The target is a putative anti-sigma regulatory factor, a serine/threonine protein kinase from Roseiflexus.

Target sequence: MLIEAYVATQTIDEGLDALHDMIDRFWDDAARIDRLPSDRWRHLFTMALAEVAANGLRHAYPPDAAERPLRVRLRLFPDRIEALLIDQGVPYQPIASAPHALDDETDIALLPEGGYGLFIARSALESLRYRRTRSGYNCWKLVKKI

Starting minibinder sequence: MSKKEKKERKYLKLELKLSYLVKEDFQEELDALEAAGADPKKQRQLRRGIAIVDMGIAETKEALA

The two are predicted to dock like this:
């Protein structure tokens, strides 16, 4: 592990803005040690992470929730970046017929409206995994190879 | 337009940019496999993936309209 960054927020407006600010500092730190990925690579990762965060916050908490706790951790390794997103909302329930990955063979004609954001975000990543802990936390782990 | 609506449009535009970047990656890989005459299963998967991304683009553009 070369670099680690962390942010914790309580509201959706604060959460997405604070996430982008933390990511910008993380890129500054990576540049200082001559480990900054290409501009295109960073855009793919940053936008995929923002999509997963927005999707998680939208589904985990009621639309009118006063607080939507979100914690995000980034870690730079020589060969990859890992992100971990943690929220305290309700368990994520995927749309059963929504596309999941390139190797999914579901007929396109059967695909519902909506739910494409996670497919697109996953396609920009080596791995996107979801787990619900026994303590009641939603955990999303993103991995993108450099 | 409200501050909340302006932020939502900003994130929709960023999602649209992600969609185009992913589509470019799928198309580049598909072009390479087609030129090599290789991996027909992967070619079908990439064509399907592009179609799915295009559906997502259309939904995002509708939300921005």
């Amino acid at each position: 592990m070369l670099i680690e960054a962390y942010v914790a927020t309580q509201t959706i407006d604060e959460g997405l803005d604070a996430l982008h600010d933390m990511i910008d500092r993380f890129w500054d730190d990576a540049a200082r040690i001559d480990r900054l990925p290409s501009d295109r690579w960073r855009h793919l990762f940053t936008m995929a992470l923002a999509e997963v965060a927005a999707n998680g916050l939208r589904h985990a908490y009621p639309p009118d929730a006063a607080e939507r706790p979100l914690r995000v951790r980034l870690r730079l390794f020589p060969d990859r970046i890992e992100a971990l997103l943690i929220d305290q909302g309700v368990p994520y329930q995927p749309i059963a017929s929504a596309p999941h990955a390139l190797d999914d063979e579901t007929d396109i004609a059967l695909l519902p409206e909506g739910g494409y954001g996670l497919f697109i975000a996953r396609s920009a990543l080596e791995s996107l995994r979801y787990r619900r802990t026994r303590s009641g936390y939603n955990c999303w782990k993103l991995v993108k190879k450099i | 337009m409200s501050k909340k609506e302006k932020k939502e449009r900003k994130y929709l535009k960023l999602e649209l940019k992600l969609s185009y970047l992913v589509k470019e990656d799928f198309q580049e890989e598909l072009d390479a496999l087609e030129a090599a005459g290789a991996d027909p299963k992967k070619q079908r998967q990439l064509r399907r993936g592009i179609a799915i991304v295009d559906m997502g683009i259309a939904e995002t553009k509708e939300a921005l309209a």

All the structures and effects on binding described here were predicted by a model, and none was measured in a laboratory.

## Trial 1: L18F

L18, on the binder's first helix, sat against a hydrophobic patch formed by the target's M47, A48, I120 and A121. With phenylalanine in its place, predicted binding was reduced, and the starting design remained the current lead.

The ring reached target L44, E51 and A124 but left A121, while binder K17 and V22 lost touch with target M47 and A124, respectively. Fitting the larger side chain may have disturbed its neighbours.

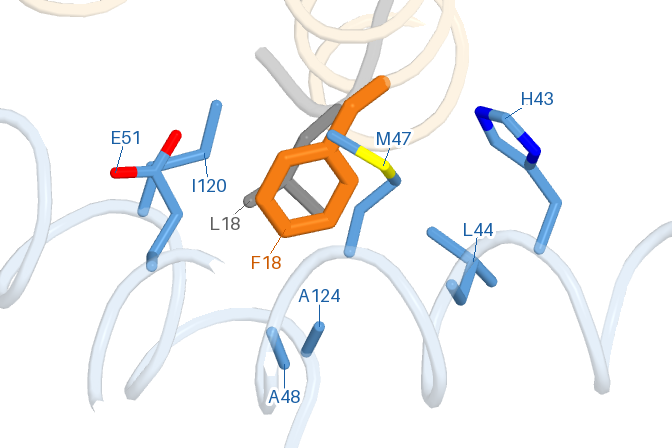
L18F, with the old side chain in gray, the new one in orange, and target residues including L44, M47, E51 and I120 in blue. Dashes in these pictures mark polar contacts in a single prediction; the description keeps to bonds found in a majority of the models.

## Trial 2: E15Y and L18F

This trial paired the same L18F mutation with E15Y, one helix turn away. Binder E15 had rested against target E51, putting like charges close together. The pair ranked better and became the current lead.

Y15 lay against target M47 and E51, and F18 spanned target L44, M47, A48, I120, A121 and A124. Binder L14 also gained a backbone hydrogen bond with target H43. Since L18F alone had ranked worse, E15Y made the difference, probably by removing charge repulsion and adding a ring that could cover methionine. Whether it needed F18 was not tested.

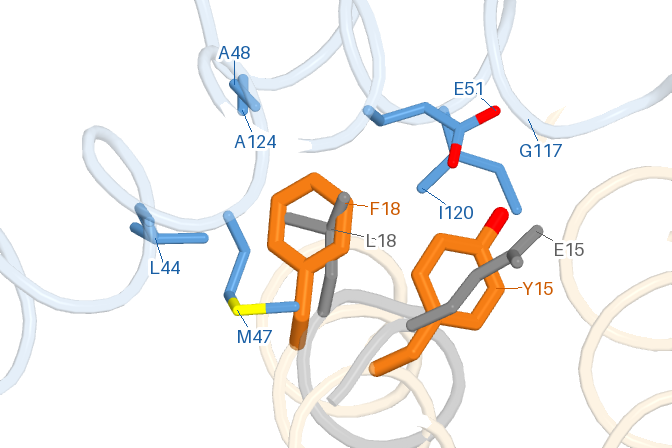
E15Y and L18F with target residues including M47, A48, E51 and I120.

## Trial 3: K17T and Q45N

Both mutations shortened a binder side chain. K17 had touched target H43, and Q45, on the second helix, had met L102 and D103 in a target loop. Computed binding went down sharply.

The model could no longer place the binder reliably, so there were no new contacts to interpret. The shorter residues may have fallen short of their partners, but neither was tried alone.

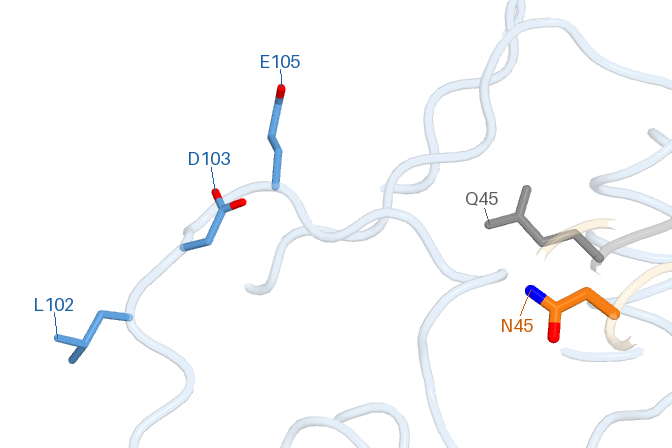
Q45N beside target L102, D103 and E105.

## Trial 4: D25E and R48I

D25E lengthened a binder acid that formed a salt bridge with target R40. R48I replaced an arginine that engaged the target loop, hydrogen bonding to the backbone of D104 and T106, pairing with the charge of D104, and leaning on E105, T106 and I108. This design ranked far worse than the current lead.

No dependable binding arrangement emerged. Isoleucine cannot reproduce arginine's polar interactions, which offers a plausible cause, although this trial could not separate the two mutations.

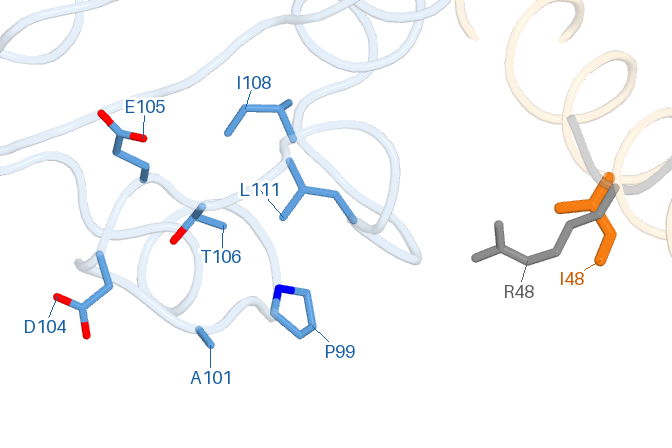
R48I with target residues including D104, E105, T106 and I108.

## Trial 5: L14W

Binder L14 touched target H43 and M47 and shared a backbone hydrogen bond with H43. Changing it to tryptophan greatly reduced predicted binding.

W14 kept M47 but left H43 for target A50 and E51. Binder Y11 and Y15 both lost target M47, and the salt bridge from binder K7 to target D17 disappeared. Despite some new contacts elsewhere, the bulky ring seems to have been a poor fit for this stretch of helix.

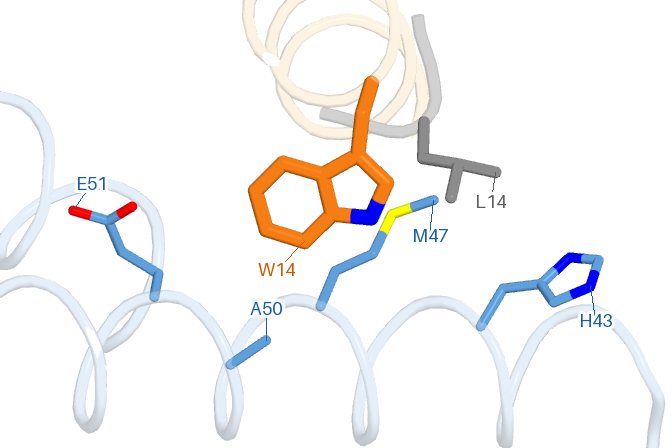
L14W among target H43, M47, A50 and E51.

## Trial 6: R48I

Here R48I was made alone, removing the binder arginine that bonded to the backbone of target D104 and T106. By the model, the result was much less likely to bind.

I48 touched only target L102, and binder F26, Q45 and I52 each lost a contact with the same loop. An acidic loop with available backbone carbonyls probably suits a long, positive hydrogen bond donor better than a branched hydrocarbon. R48I was thus enough for a large drop even without D25E.

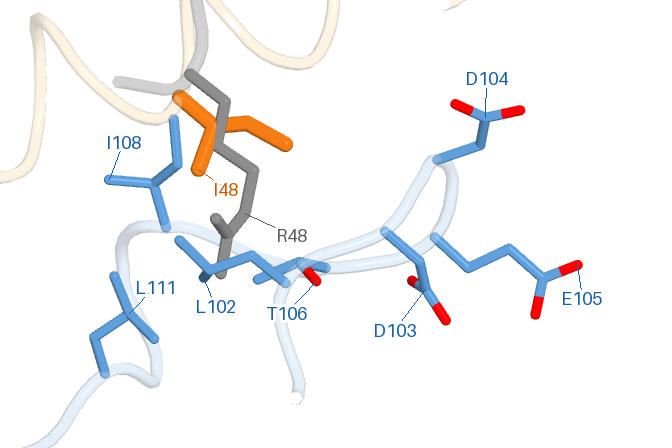
R48I with target residues including L102, D104, T106 and I108.

## Trial 7: Y15R and L21E

These mutations put charges on the binder's first helix. Y15 had contacted target M47 and E51, while L21 lay against target R40, H43 and L44, with a backbone hydrogen bond to R40. Computed binding fell steeply.

R15 formed a salt bridge with target E51, and E21 hydrogen bonded to target H43 but lost R40 and L44. Binder R48 also lost its bonds to target D104. Giving up hydrophobic contact at position 21 may have outweighed the new polar pairs, though neither mutation was isolated.

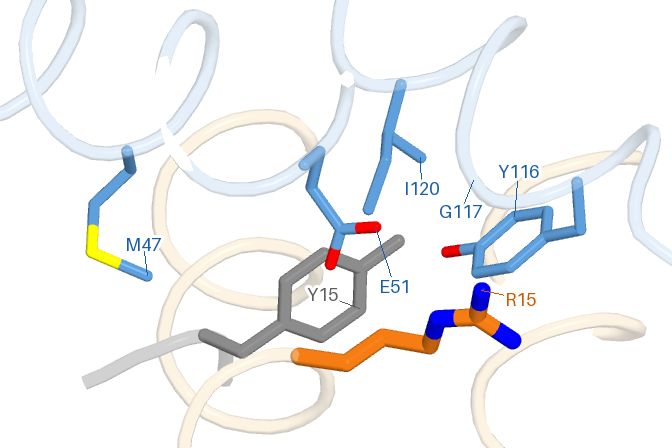
Y15R with target residues including M47, E51 and Y116.

## Trial 8: R48M

Methionine, long and flexible but uncharged, replaced the binder arginine lying along target D104, E105, T106 and I108. The mutation was expected to reduce affinity severely.

The model found no trustworthy placement for this binder. Length alone apparently could not stand in for arginine's charged, hydrogen bonding tip.

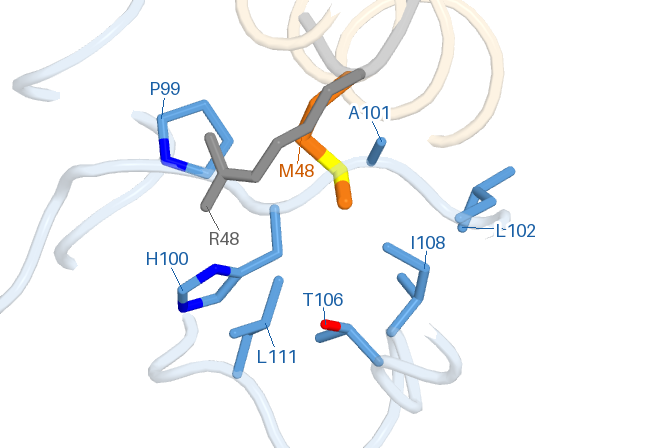
R48M with target residues including P99, L102, T106 and I108.

## Trial 9: R48V

This trial exchanged binder R48, with its hydrogen bonds and salt bridge to the target loop, for a small valine. The variant ranked far below the current lead.

V48 still touched target T106 and I108 but made no polar bonds. Binder K41 and A51 picked up loop contacts, while binder E59 lost target G114 and Y116. As with isoleucine and methionine, nonpolar contact seemed a poor substitute for what arginine supplied.

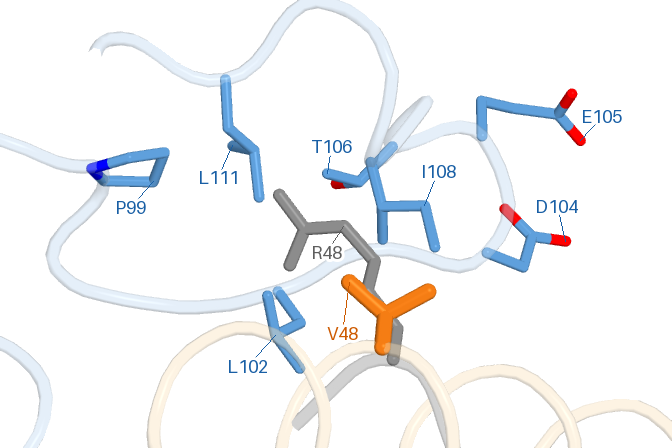
R48V with target residues including D104, T106, I108 and L111.

## Trial 10: L21T

Binder L21, nestled against target R40, H43 and L44, became the smaller, more polar threonine. Predicted binding was reduced.

T21 retained R40 and L44 but lost H43 and the backbone hydrogen bond to R40. Binder L14 also came away from target H43. Threonine probably offered too little hydrophobic surface to keep this part of the helix well seated.

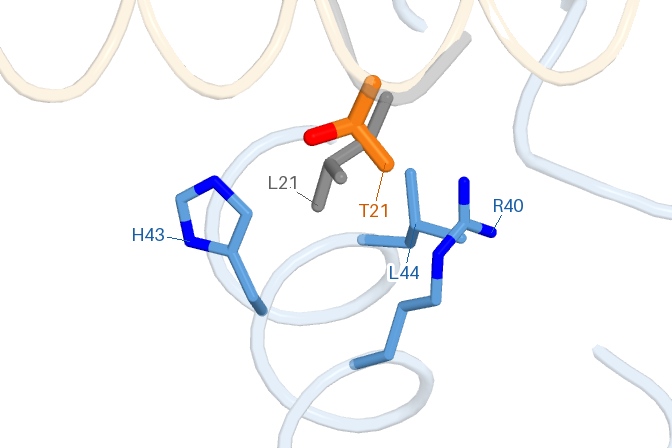
L21T beside target R40, H43 and L44.

## Trial 11: Y15K and F26L

Two aromatic binder residues were replaced together. Y15 had touched target M47 and E51, and F26 had touched target L102, F119 and S123. Predicted binding was essentially unchanged, and neither mutation was carried forward.

K15 made a salt bridge with target E51, whereas L26 only grazed target S123. Binder V53 now met target F119. A favorable charge pair may have offset the lost ring contacts, or both changes may simply have been tolerated.

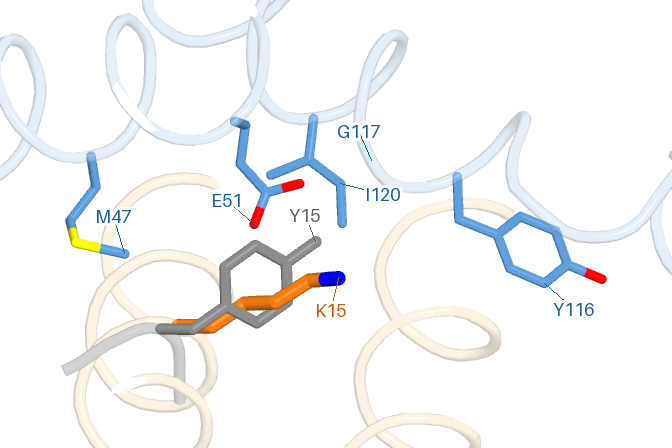
Y15K with target residues including M47, E51 and I120.

## Trial 12: L21F

Phenylalanine took the place of binder L21 against target R40, H43 and L44. Computed binding went up, and L21F joined E15Y and L18F in the current lead.

F21 kept the same partners and the backbone hydrogen bond to R40. Binder F18 gained a backbone hydrogen bond with target H43, and binder M55 reached target I108. The larger hydrophobic side chain likely covered this surface more fully, consistent with the decline seen for threonine. Binder R48 lost its salt bridge to target D104, suggesting that this particular bond was dispensable.

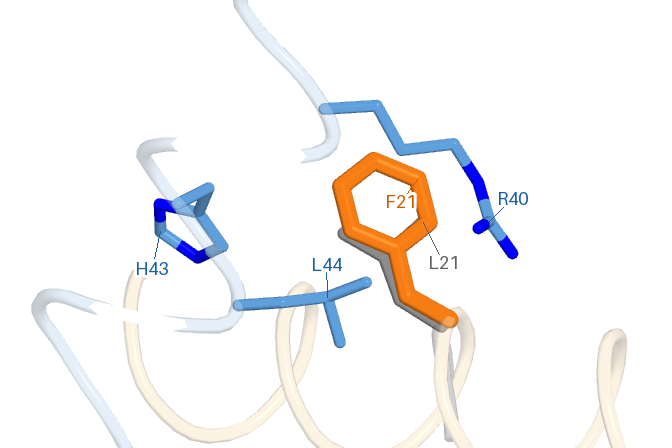
L21F beside target R40, H43 and L44.

## Trial 13: F18V and E59W

F18V shrank the binder residue covering target L44, M47, A48, I120, A121 and A124. E59W replaced a binder glutamate that touched target Y116 and hydrogen bonded to the backbone of target G114. The model rated this design far less likely to bind.

V18 reached only target H43, L44 and M47, and W59 found no consistent partner. Valine was probably too short to bridge the hydrophobic patch, and tryptophan could not accept a hydrogen bond as glutamate had. Either change, or both, could account for the drop.

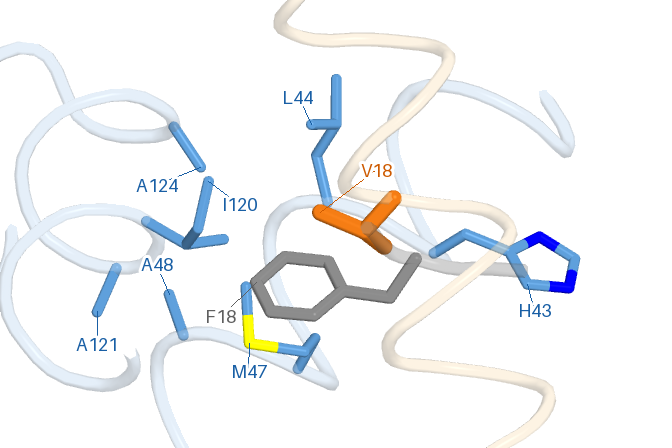
F18V with target residues including L44, M47, I120 and A124.

## Trial 14: F18N and F21Q

Polar amides replaced two binder rings: F18, in the patch around target M47 and I120, and F21, against target R40, H43 and L44. Predicted binding was greatly reduced.

The modelled complex was too uncertain for its contacts to be read. Amides are costly to remove from water without hydrogen bond partners, so they likely suited this largely nonpolar surface poorly. Their separate effects remained unknown.

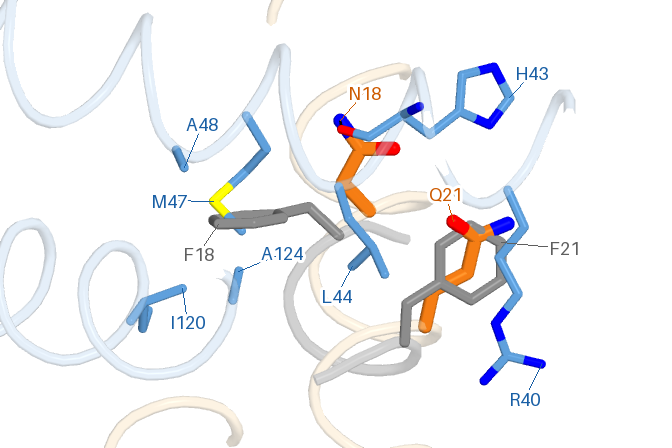
F18N and F21Q with target residues including R40, L44, M47 and I120.

## Trial 15: L14W

L14W came up again, this time in a binder carrying F21. L14 still touched target H43 and M47, with a backbone hydrogen bond to H43. The design ranked far worse.

W14 preserved all those interactions and added target H20, so the contacts do not explain the result. Still, large drops in two backgrounds suggest that tryptophan is a poor match for this position.

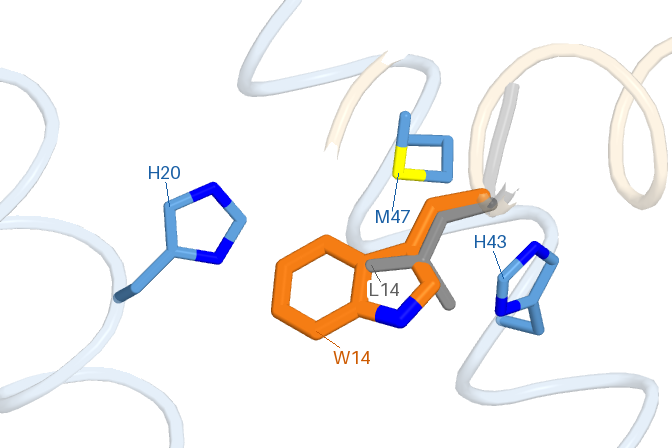
L14W among target H20, H43 and M47.

## Trial 16: D25N and E59D

D25N neutralized the binder acid paired with target R40, and E59D shortened the one reaching target G114 and Y116. Together they were expected to reduce affinity by a wide margin.

The model could not settle on a bound arrangement. Lost charge, lost reach or both may have been responsible, a reminder that chemically similar residues are not always interchangeable.

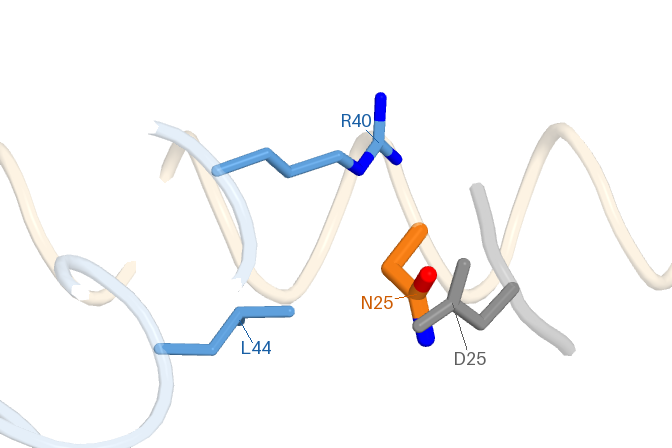
D25N beside target R40 and L44.

## Trial 17: S19L

Binder S19, a small polar residue that only brushed target I120, became leucine. Predicted binding improved, and this design became the current lead.

L19 made fuller contact with I120, probably extending the hydrophobic surface beside binder F18. Elsewhere, binder F26 lost target F119, while binder E59 gained a hydrogen bond to target Y116 and came close to the like charge of target E113.

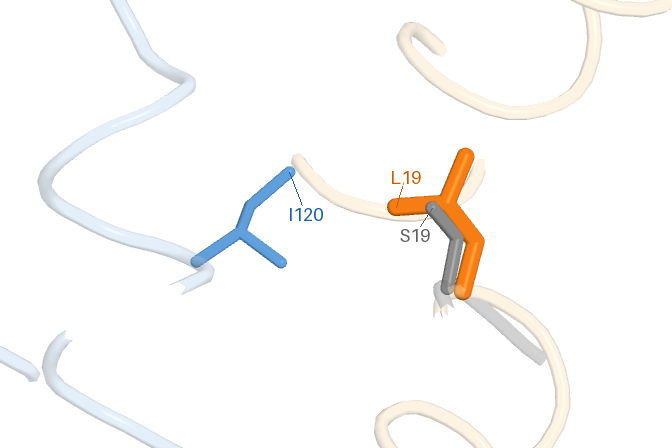
S19L beside target I120.

## The resulting design

The best design overall came from trial 17 and carried E15Y, L18F, S19L and L21F, all on the first helix. It ranked far better than the start, and the model was confident in its interface.

Final sequence: MSKKEKKERKYLKLYLKFLYFVKEDFQEELDALEAAGADPKKQRQLRRGIAIVDMGIAETKEALA

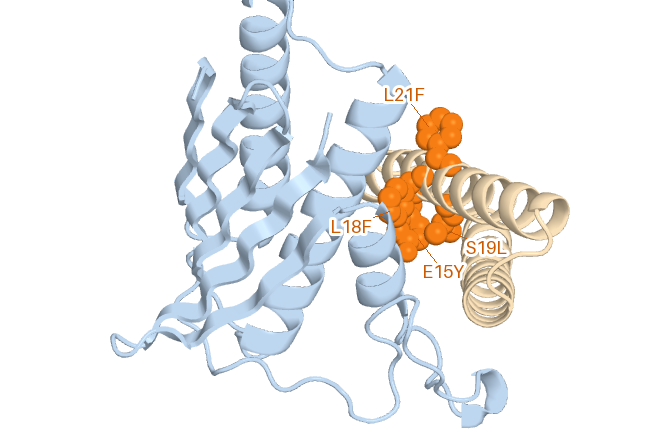
The whole final complex, with the target in pale blue, the binder in pale orange, and the side chains that differ from the start as orange spheres.

## What this target wants from a binder

The predictions favor a hydrophobic face on the binder's first helix. Phenylalanine at 18 bridges the target's M47 and I120 surfaces, though it was kept only alongside Y15. Phenylalanine at 21 covers target R40, H43 and L44, and leucine at 19 meets target I120. At binder position 15, near target E51, tyrosine is preferred to glutamate, and lysine may be tolerated. Position 14 favors leucine over tryptophan.

On the second helix, the clearest preference is for arginine at 48, hydrogen bonding to the backbone of target D104 and T106. Binder I52 and M55 supply hydrophobic contact with target I108 and Y116, but were never varied. Binder D25, paired with target R40, and E59, near target Y116, also look worth keeping, although they were changed only in double mutants.

The predictions argue against nonpolar replacements at 48, a negative charge facing target E51, tryptophan at 14, and small or polar residues at 21 and probably at 18.